The target is thioredoxin from a Chloroflexota bacterium.

Target sequence: MAEVEYITKNDFETKVLGSELPVLVDFTAAWCGPCKMVSPLVEELAGDWEGKARVYKMDVDSNPNLPVQYGVMGIPALLLFVKGAVAARVAGFKPKKQLLKTFESHL

Starting nanobody, numbered sequentially like the target: QVQLQESGGGLVQPGGSLRLSCAASGFTFSIILMRWYRQAPGEEREFVAFIKWDGSEINYADSVKGRFTISRDNGKNTLYLQMNSLKPEDTAVYFCVAYSGDGFWSWGQGTQVTVSS

Predicted starting complex, target first:
Amino acid sequence: MAEVEYITKNDFETKVLGSELPVLVDFTAAWCGPCKMVSPLVEELAGDWEGKARVYKMDVDSNPNLPVQYGVMGIPALLLFVKGAVAARVAGFKPKKQLLKTFESHL
Amino acid sequence: QVQLQESGGGLVQPGGSLRLSCAASGFTFSIILMRWYRQAPGEEREFVAFIKWDGSEINYADSVKGRFTISRDNGKNTLYLQMNSLKPEDTAVYFCVAYSGDGFWSWGQGTQVTVSS
């Protein structure tokens, strides 16, 4: 099981926008109930996508501006960045099958 | 249905003060984290402050720290922002924001604050 690294606004440009691979970012918070249901799915995707995409989490309480700048108006939210731009997004909890359907065509 | 109504905005001179209020209904206010954001013309929305449901954790943006005070009255379902030592760069529409327990944020309509000489 791959542990998913947390990033901050300070890492975002280098690790997400500057990445050679697609990057999935899980916008989350510790107090968020539905986020706890999404987290194990995100960990599975990180393992499944090893070598094909990078997967990170960002805490929206510690990083309150950046998610809003990308139109994240609530959590959980999953955004896939490809070559520095958002290619796809999912809001709220969705089962793994729907996450794969949404994101895999962009990998 | 979540409703948030901001009030207390207006025109004020630099160095002045305003107190914003946000009246909340349609959810259990006392268990919800509340935030203030602002948006100046042509700018992105910017975080101002947040306060945890019980008041135990409070954070401010660096640009307002020491000048603004966030507070809440759970008995009145109201969020407040006391803004002191106002500067022209504080000019913006101010929004209160609630996480309504289903994982999505609810945003108010905003109240205009204008700081000019």

All structures and binding effects described here come from computation, not from measurement.

## Round 1: R35Q

What happens when the binder's Arg35, in CDR1, becomes a shorter, uncharged glutamine?

Result: The substitution is expected to reduce affinity. Neither design settles into a reliable binding position, so the comparison is uncertain and no contact can explain it. The starting design stays.

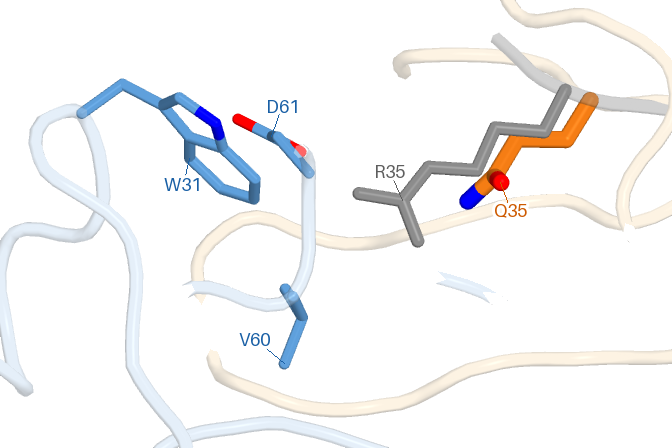
R35Q near the target's Trp31, Val60 and Asp61, with the old side chain gray, the new one orange and target residues blue. The close-ups each come from a single predicted structure, whose polar contacts are dashed; only those that persist from model to model count as bonds in the text.

## Round 2: F29S

How does the binder fare with a small, polar serine in place of Phe29 in CDR1?

Result: This is a predicted gain, and it gives the best design so far. The complex can now be modelled with some confidence, yet Ser29 has no lasting contact with the target. Any benefit is probably indirect, perhaps through the shape of the loop.

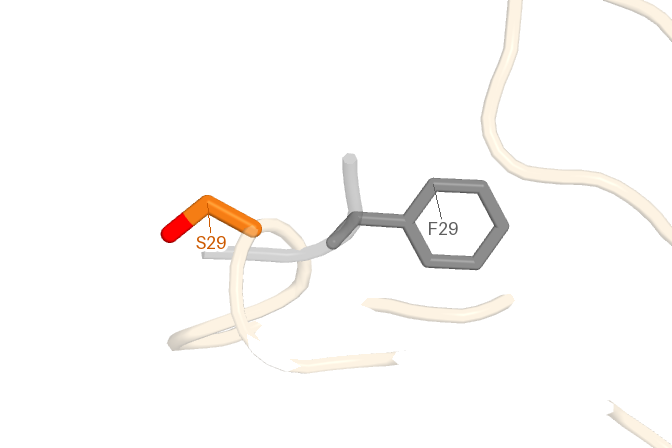
F29S, with no target residue near enough to be drawn.

## Round 3: G101S

Does it matter if the binder's Gly101, in CDR3, acquires a serine side chain?

Result: Predicted affinity is essentially unchanged. Both residues form a backbone-to-backbone hydrogen bond with the target's Gly33, a contact that needs no side chain. Gly101 is kept.

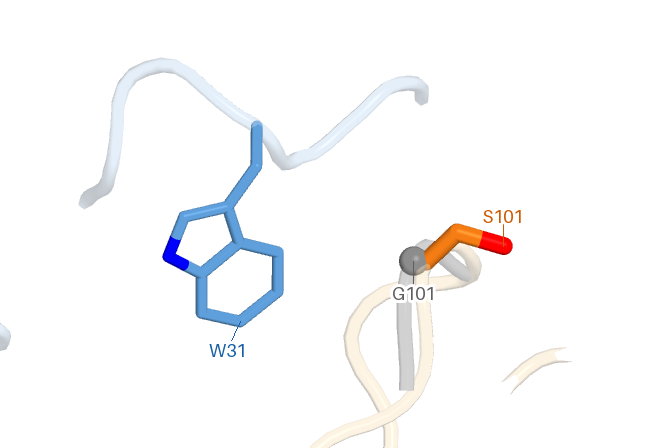
G101S beside the target's Trp31.

## Round 4: W105F

What follows from trading the binder's Trp105, in CDR3, for the smaller ring of phenylalanine?

Result: W105F is expected to enhance affinity and is carried forward. Tryptophan lies against the target's Val60, Val72, Met73 and Gly74. Phenylalanine gives up Val60, keeps the others and reaches Ile75. The single ring seems to sit better along this largely nonpolar loop.

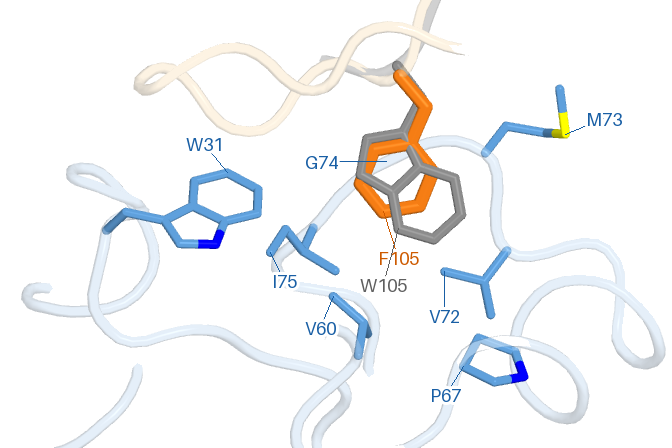
W105F among target residues including Val60, Val72, Met73, Gly74 and Ile75.

## Round 5: G103N

What does asparagine do in place of the binder's Gly103 in CDR3?

Result: It brings a large predicted loss, so Gly103 stays. The glycine's backbone hydrogen-bonds to that of the target's Ile75, whereas the asparagine variant cannot be placed reliably. Such a close approach may leave little room for a side chain, or require a backbone shape that comes easily only to glycine.

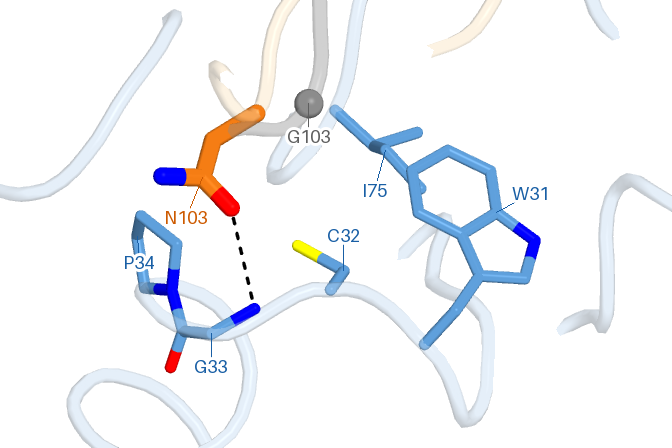
G103N near the target's Trp31, Cys32, Gly33, Pro34 and Ile75.

## Round 6: F105I

How does branched, aliphatic isoleucine compare with the binder's Phe105?

Result: Affinity is expected to fall sharply, and Phe105 is retained. The ring covers the target's Val72 through Ile75, while isoleucine only grazes Val60 and Met73. The binder's Trp107 also loses its contact with Met73. Being hydrophobic is apparently not enough here.

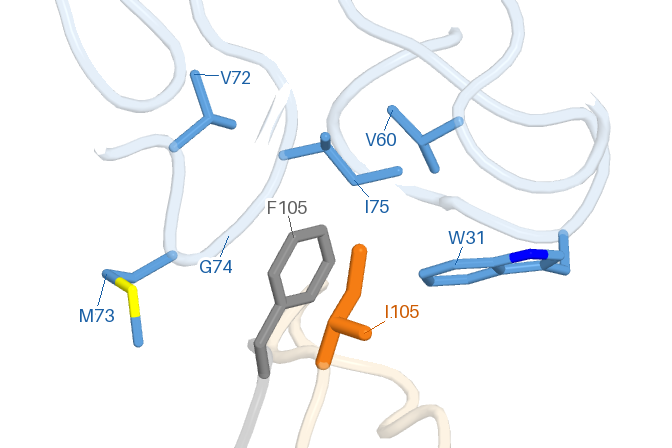
F105I among the target's Trp31, Val60 and Val72 through Ile75.

## Round 7: K52R/G101S

What if the binder's Lys52, in CDR2, becomes arginine while Gly101 becomes serine?

Result: The pair yields a predicted gain, and both substitutions enter the best design so far. Lys52 has no steady partner, but Arg52 forms a salt bridge with the target's Asp61. Ser101 keeps the backbone bond to the target's Gly33. Since G101S alone made no clear difference in round 3, arginine is the likelier cause, though this round does not separate them.

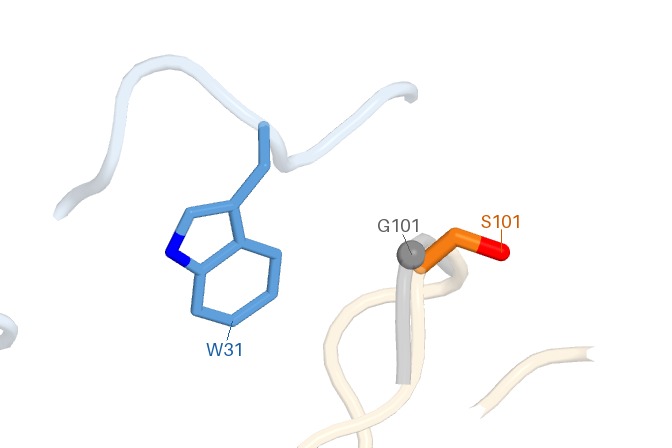
The G101S half of K52R/G101S, beside the target's Trp31.

## Round 8: F105W

With Arg52 and Ser101 in place, what does tryptophan do at binder position 105?

Result: F105W is expected to reduce affinity greatly and is not kept. In the best design so far, Phe105 both rests on the target's Val72 through Ile75 and hydrogen-bonds to Met73, backbone to backbone. Tryptophan picks up Val60 but loses Ile75 and that bond. As in round 4, the larger ring appears to fit less well.

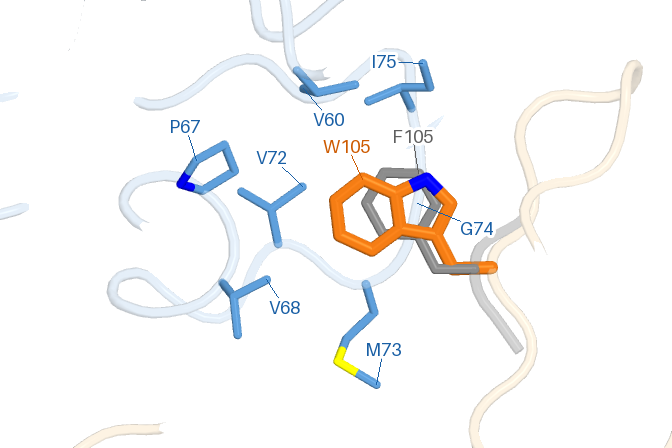
F105W among target residues including Val60, Val68 and Val72 through Ile75.

## Round 9: R52K

What is the effect of returning the binder's Arg52 to lysine while leaving Ser101?

Result: The reversal is a predicted loss, so Arg52 stays. The salt bridge with the target's Asp61 disappears, which isolates arginine's contribution in round 7. Both residues are positive, but arginine's longer reach and broad guanidinium group probably engage the carboxylate more readily.

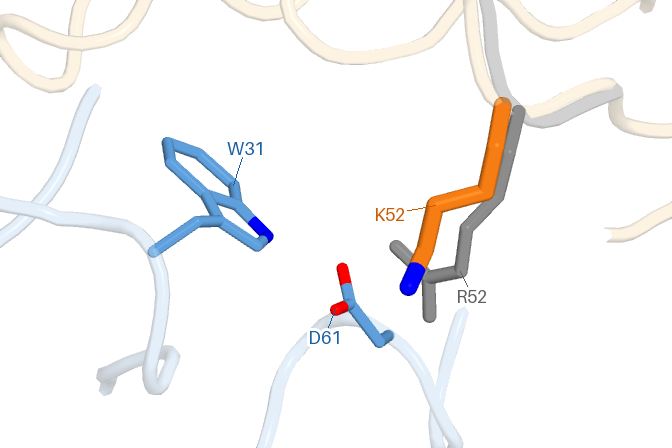
R52K near the target's Trp31 and Asp61.

## Round 10: G103R

How does a long, flexible arginine fare in place of the binder's Gly103?

Result: A steep drop in affinity is predicted, and glycine remains. The design with the backbone bond to the target's Ile75 gives way to one with no dependable binding position. Asparagine did the same, suggesting that the trouble lies in adding a side chain here, whatever its charge.

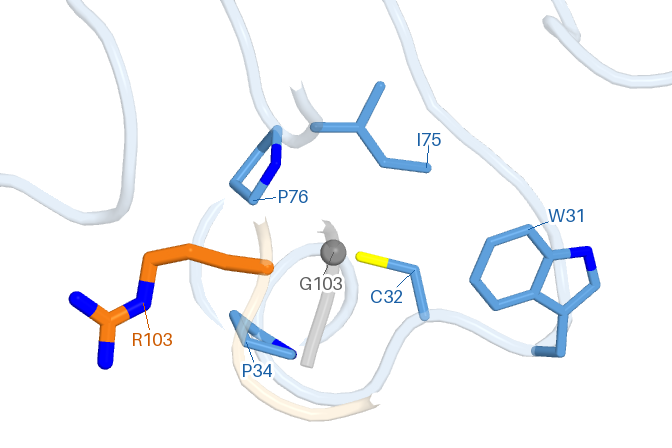
G103R near the target's Trp31, Cys32, Pro34, Ile75 and Pro76.

## Round 11: R35I

What happens when nonpolar isoleucine replaces the binder's Arg35?

Result: The predicted loss is large, and Arg35 is kept. Arginine hydrogen-bonds to the backbone of the target's Val60 and Asp61 and leans on Pro64. With isoleucine, the binder's placement becomes uncertain. Isoleucine's side chain cannot donate hydrogen bonds, and glutamine, which can, was also disfavored in round 1, so length or charge probably matters too.

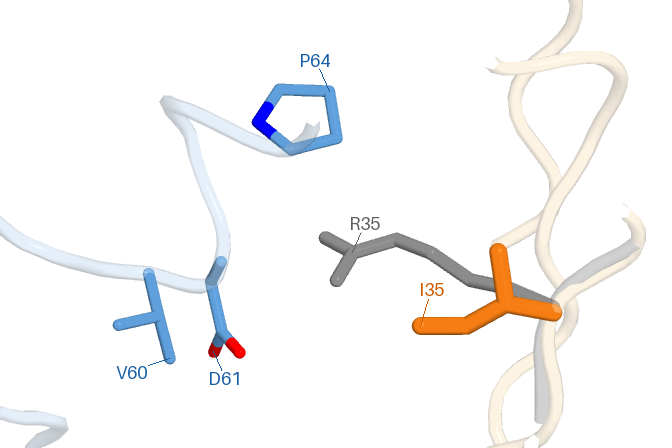
R35I, with the variant laid onto the earlier design's pose, near the target's Val60, Asp61 and Pro64.

## Round 12: F104R

What comes of swapping the binder's Phe104, in CDR3, for a charged arginine?

Result: This substitution is expected to enhance affinity and joins the best design so far. Both residues merely brush the target's Met73 and Gly74, so the contacts do not explain the gain. One possibility is that a position at the interface's edge suits a water-friendly side chain.

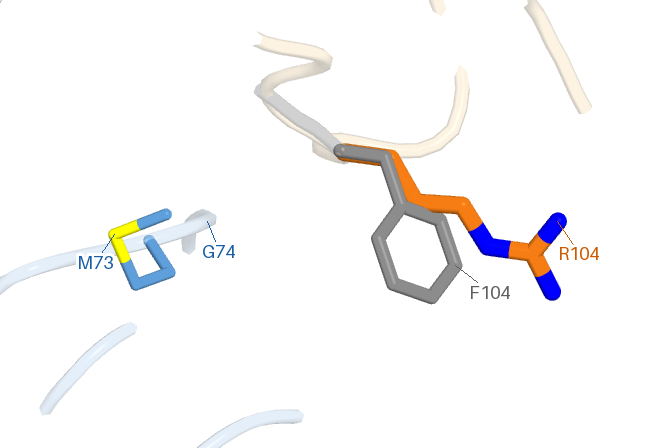
F104R beside the target's Met73 and Gly74.

## Round 13: I32L

Does it matter if the binder's Ile32, in CDR1, becomes its isomer leucine?

Result: I32L produces a large predicted loss, so Ile32 stays. Either residue sits against the target's Trp31, but with leucine the binder's Ser101 loses its backbone bond to the target's Gly33. The different branching may nudge CDR3 out of place.

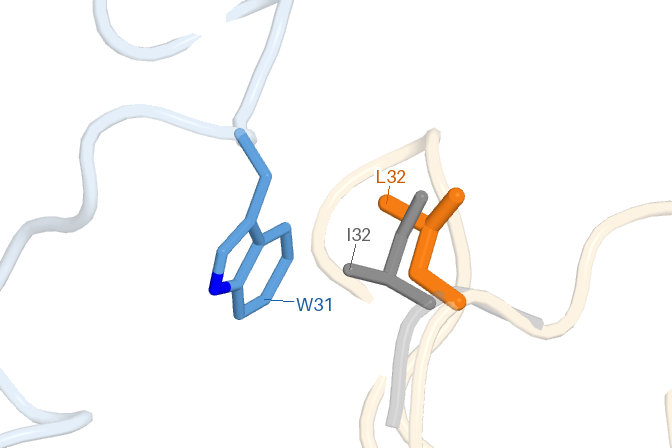
I32L against the target's Trp31.

## Round 14: F105L

How does leucine perform in place of the binder's Phe105?

Result: It is expected to reduce affinity substantially and is dropped. Leucine preserves the backbone bond to the target's Met73 and touches Met73 and Gly74, but misses Val72 and Ile75. The binder's Leu33 also parts from the target's Trp31. The hydrogen bond seems insufficient without the ring's wider coverage.

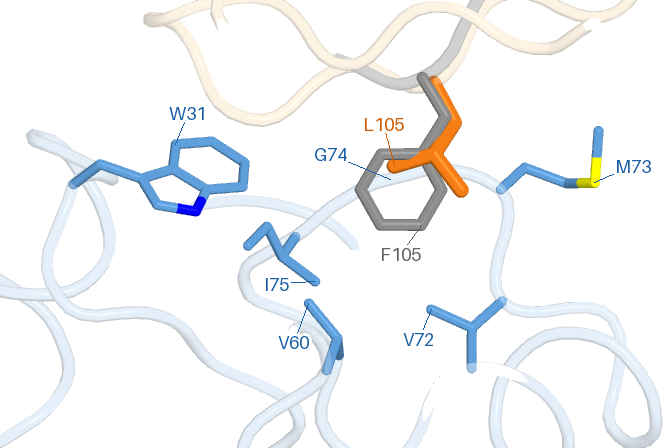
F105L among the target's Trp31, Val60 and Val72 through Ile75.

## Round 15: S101V/F105T

What if the binder's Ser101 becomes valine and Phe105 becomes threonine, both branched close to the backbone?

Result: Together they give a large predicted loss, and neither is kept. Ser101 bonds to the target's Gly33 and Phe105 holds the Met73 loop, while the variant has no trustworthy binding position. Earlier rounds make the missing ring a plausible cause, but valine's share is unknown.

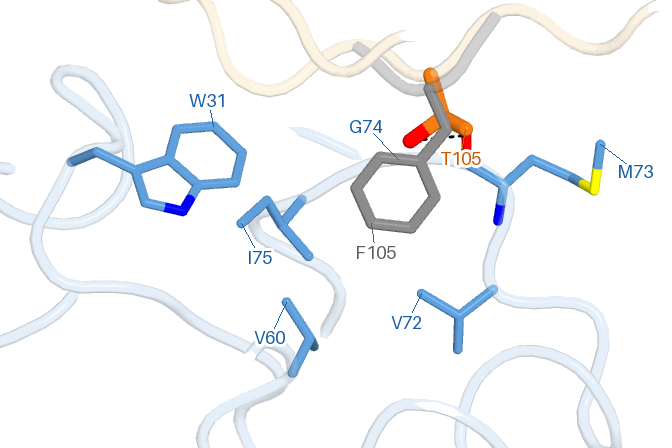
The F105T half of S101V/F105T, near the target's Trp31, Val60 and Val72 through Ile75.

## Round 16: I58T

What does a polar threonine do in place of the binder's Ile58 in CDR2?

Result: No appreciable change in affinity is expected. Neither residue stays in contact with the target, which fits the neutral outcome. Ile58 remains.

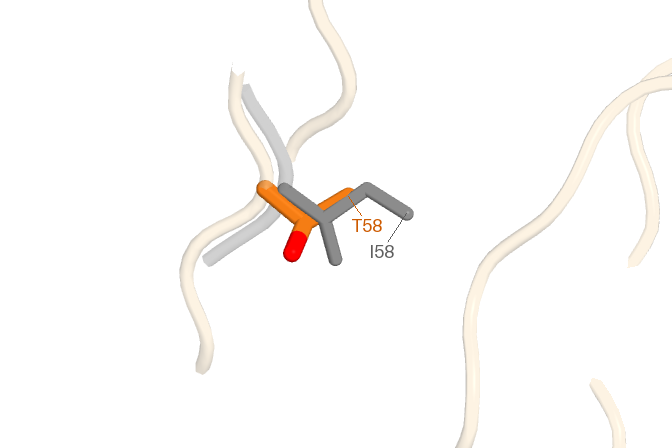
I58T, with no target residue close enough to appear.

## Round 17: F105Q

How does polar glutamine compare with the binder's Phe105?

Result: The prediction is a heavy loss of affinity, so Phe105 stays. Glutamine touches the target's Met73 and Gly74 but loses Val72, Ile75 and the backbone bond to Met73. The binder's Arg35 gains a salt bridge with the target's Asp61 while leaving Pro64. That new charge pair apparently cannot make up for the lost packing.

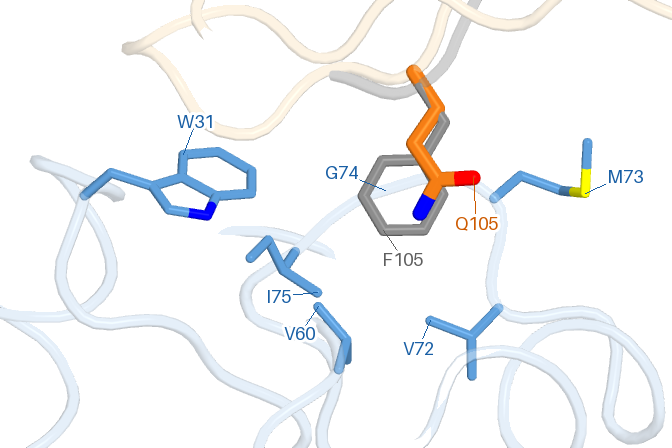
F105Q among the target's Trp31, Val60 and Val72 through Ile75.

## What this target wants

The best design overall comes from round 12 and carries F29S/K52R/G101S/F104R/W105F. Its interface is modelled with confidence, and its predicted affinity is far above that of the start.

Final sequence: QVQLQESGGGLVQPGGSLRLSCAASGFTSSIILMRWYRQAPGEEREFVAFIRWDGSEINYADSVKGRFTISRDNGKNTLYLQMNSLKPEDTAVYFCVAYSSDGRFSWGQGTQVTVSS

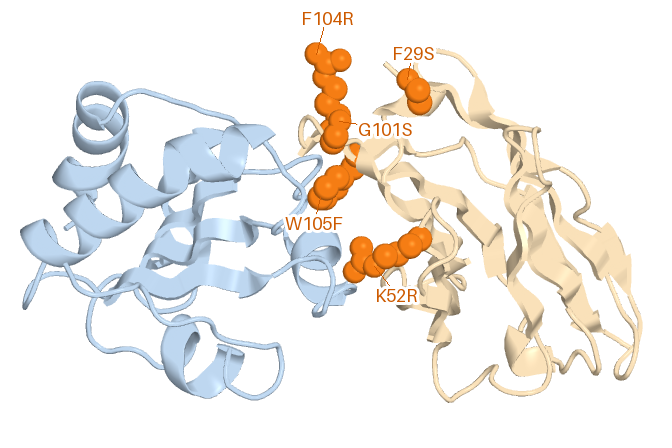
The whole final complex, with the target pale blue, the binder pale orange and side chains that differ from the start as orange spheres.

The predictions favor a CDR3 that meets the target backbone to backbone, with binder residues 101, 103 and 105 bonding to the target's Gly33, Ile75 and Met73, respectively. Position 101 accepts glycine or serine, while 103 favors glycine. Position 105 favors phenylalanine, whose ring spans the target's Val72 through Ile75.

Around the target's Asp61, they favor arginine at binder positions 35 and 52, the first bonding to the backbone and the second forming a salt bridge. The target's Trp31 is met by the binder's Ile32, Leu33 and Tyr99, with isoleucine preferred over leucine at 32. The binder's framework residues Tyr37, Arg45, Phe47 and Trp107 together cover the target's Pro64, Asn65, Val68 and Met73, though none was varied. Away from the close contacts, serine at binder position 29 and arginine at 104 are favored over phenylalanine, for reasons that remain unclear.

The predictions argue against adding a side chain at 103, placing a larger ring or a nonaromatic residue at 105, and replacing either Arg35 or Arg52. Even conservative exchanges, such as arginine to lysine or isoleucine to leucine, can be expected to reduce affinity at this interface.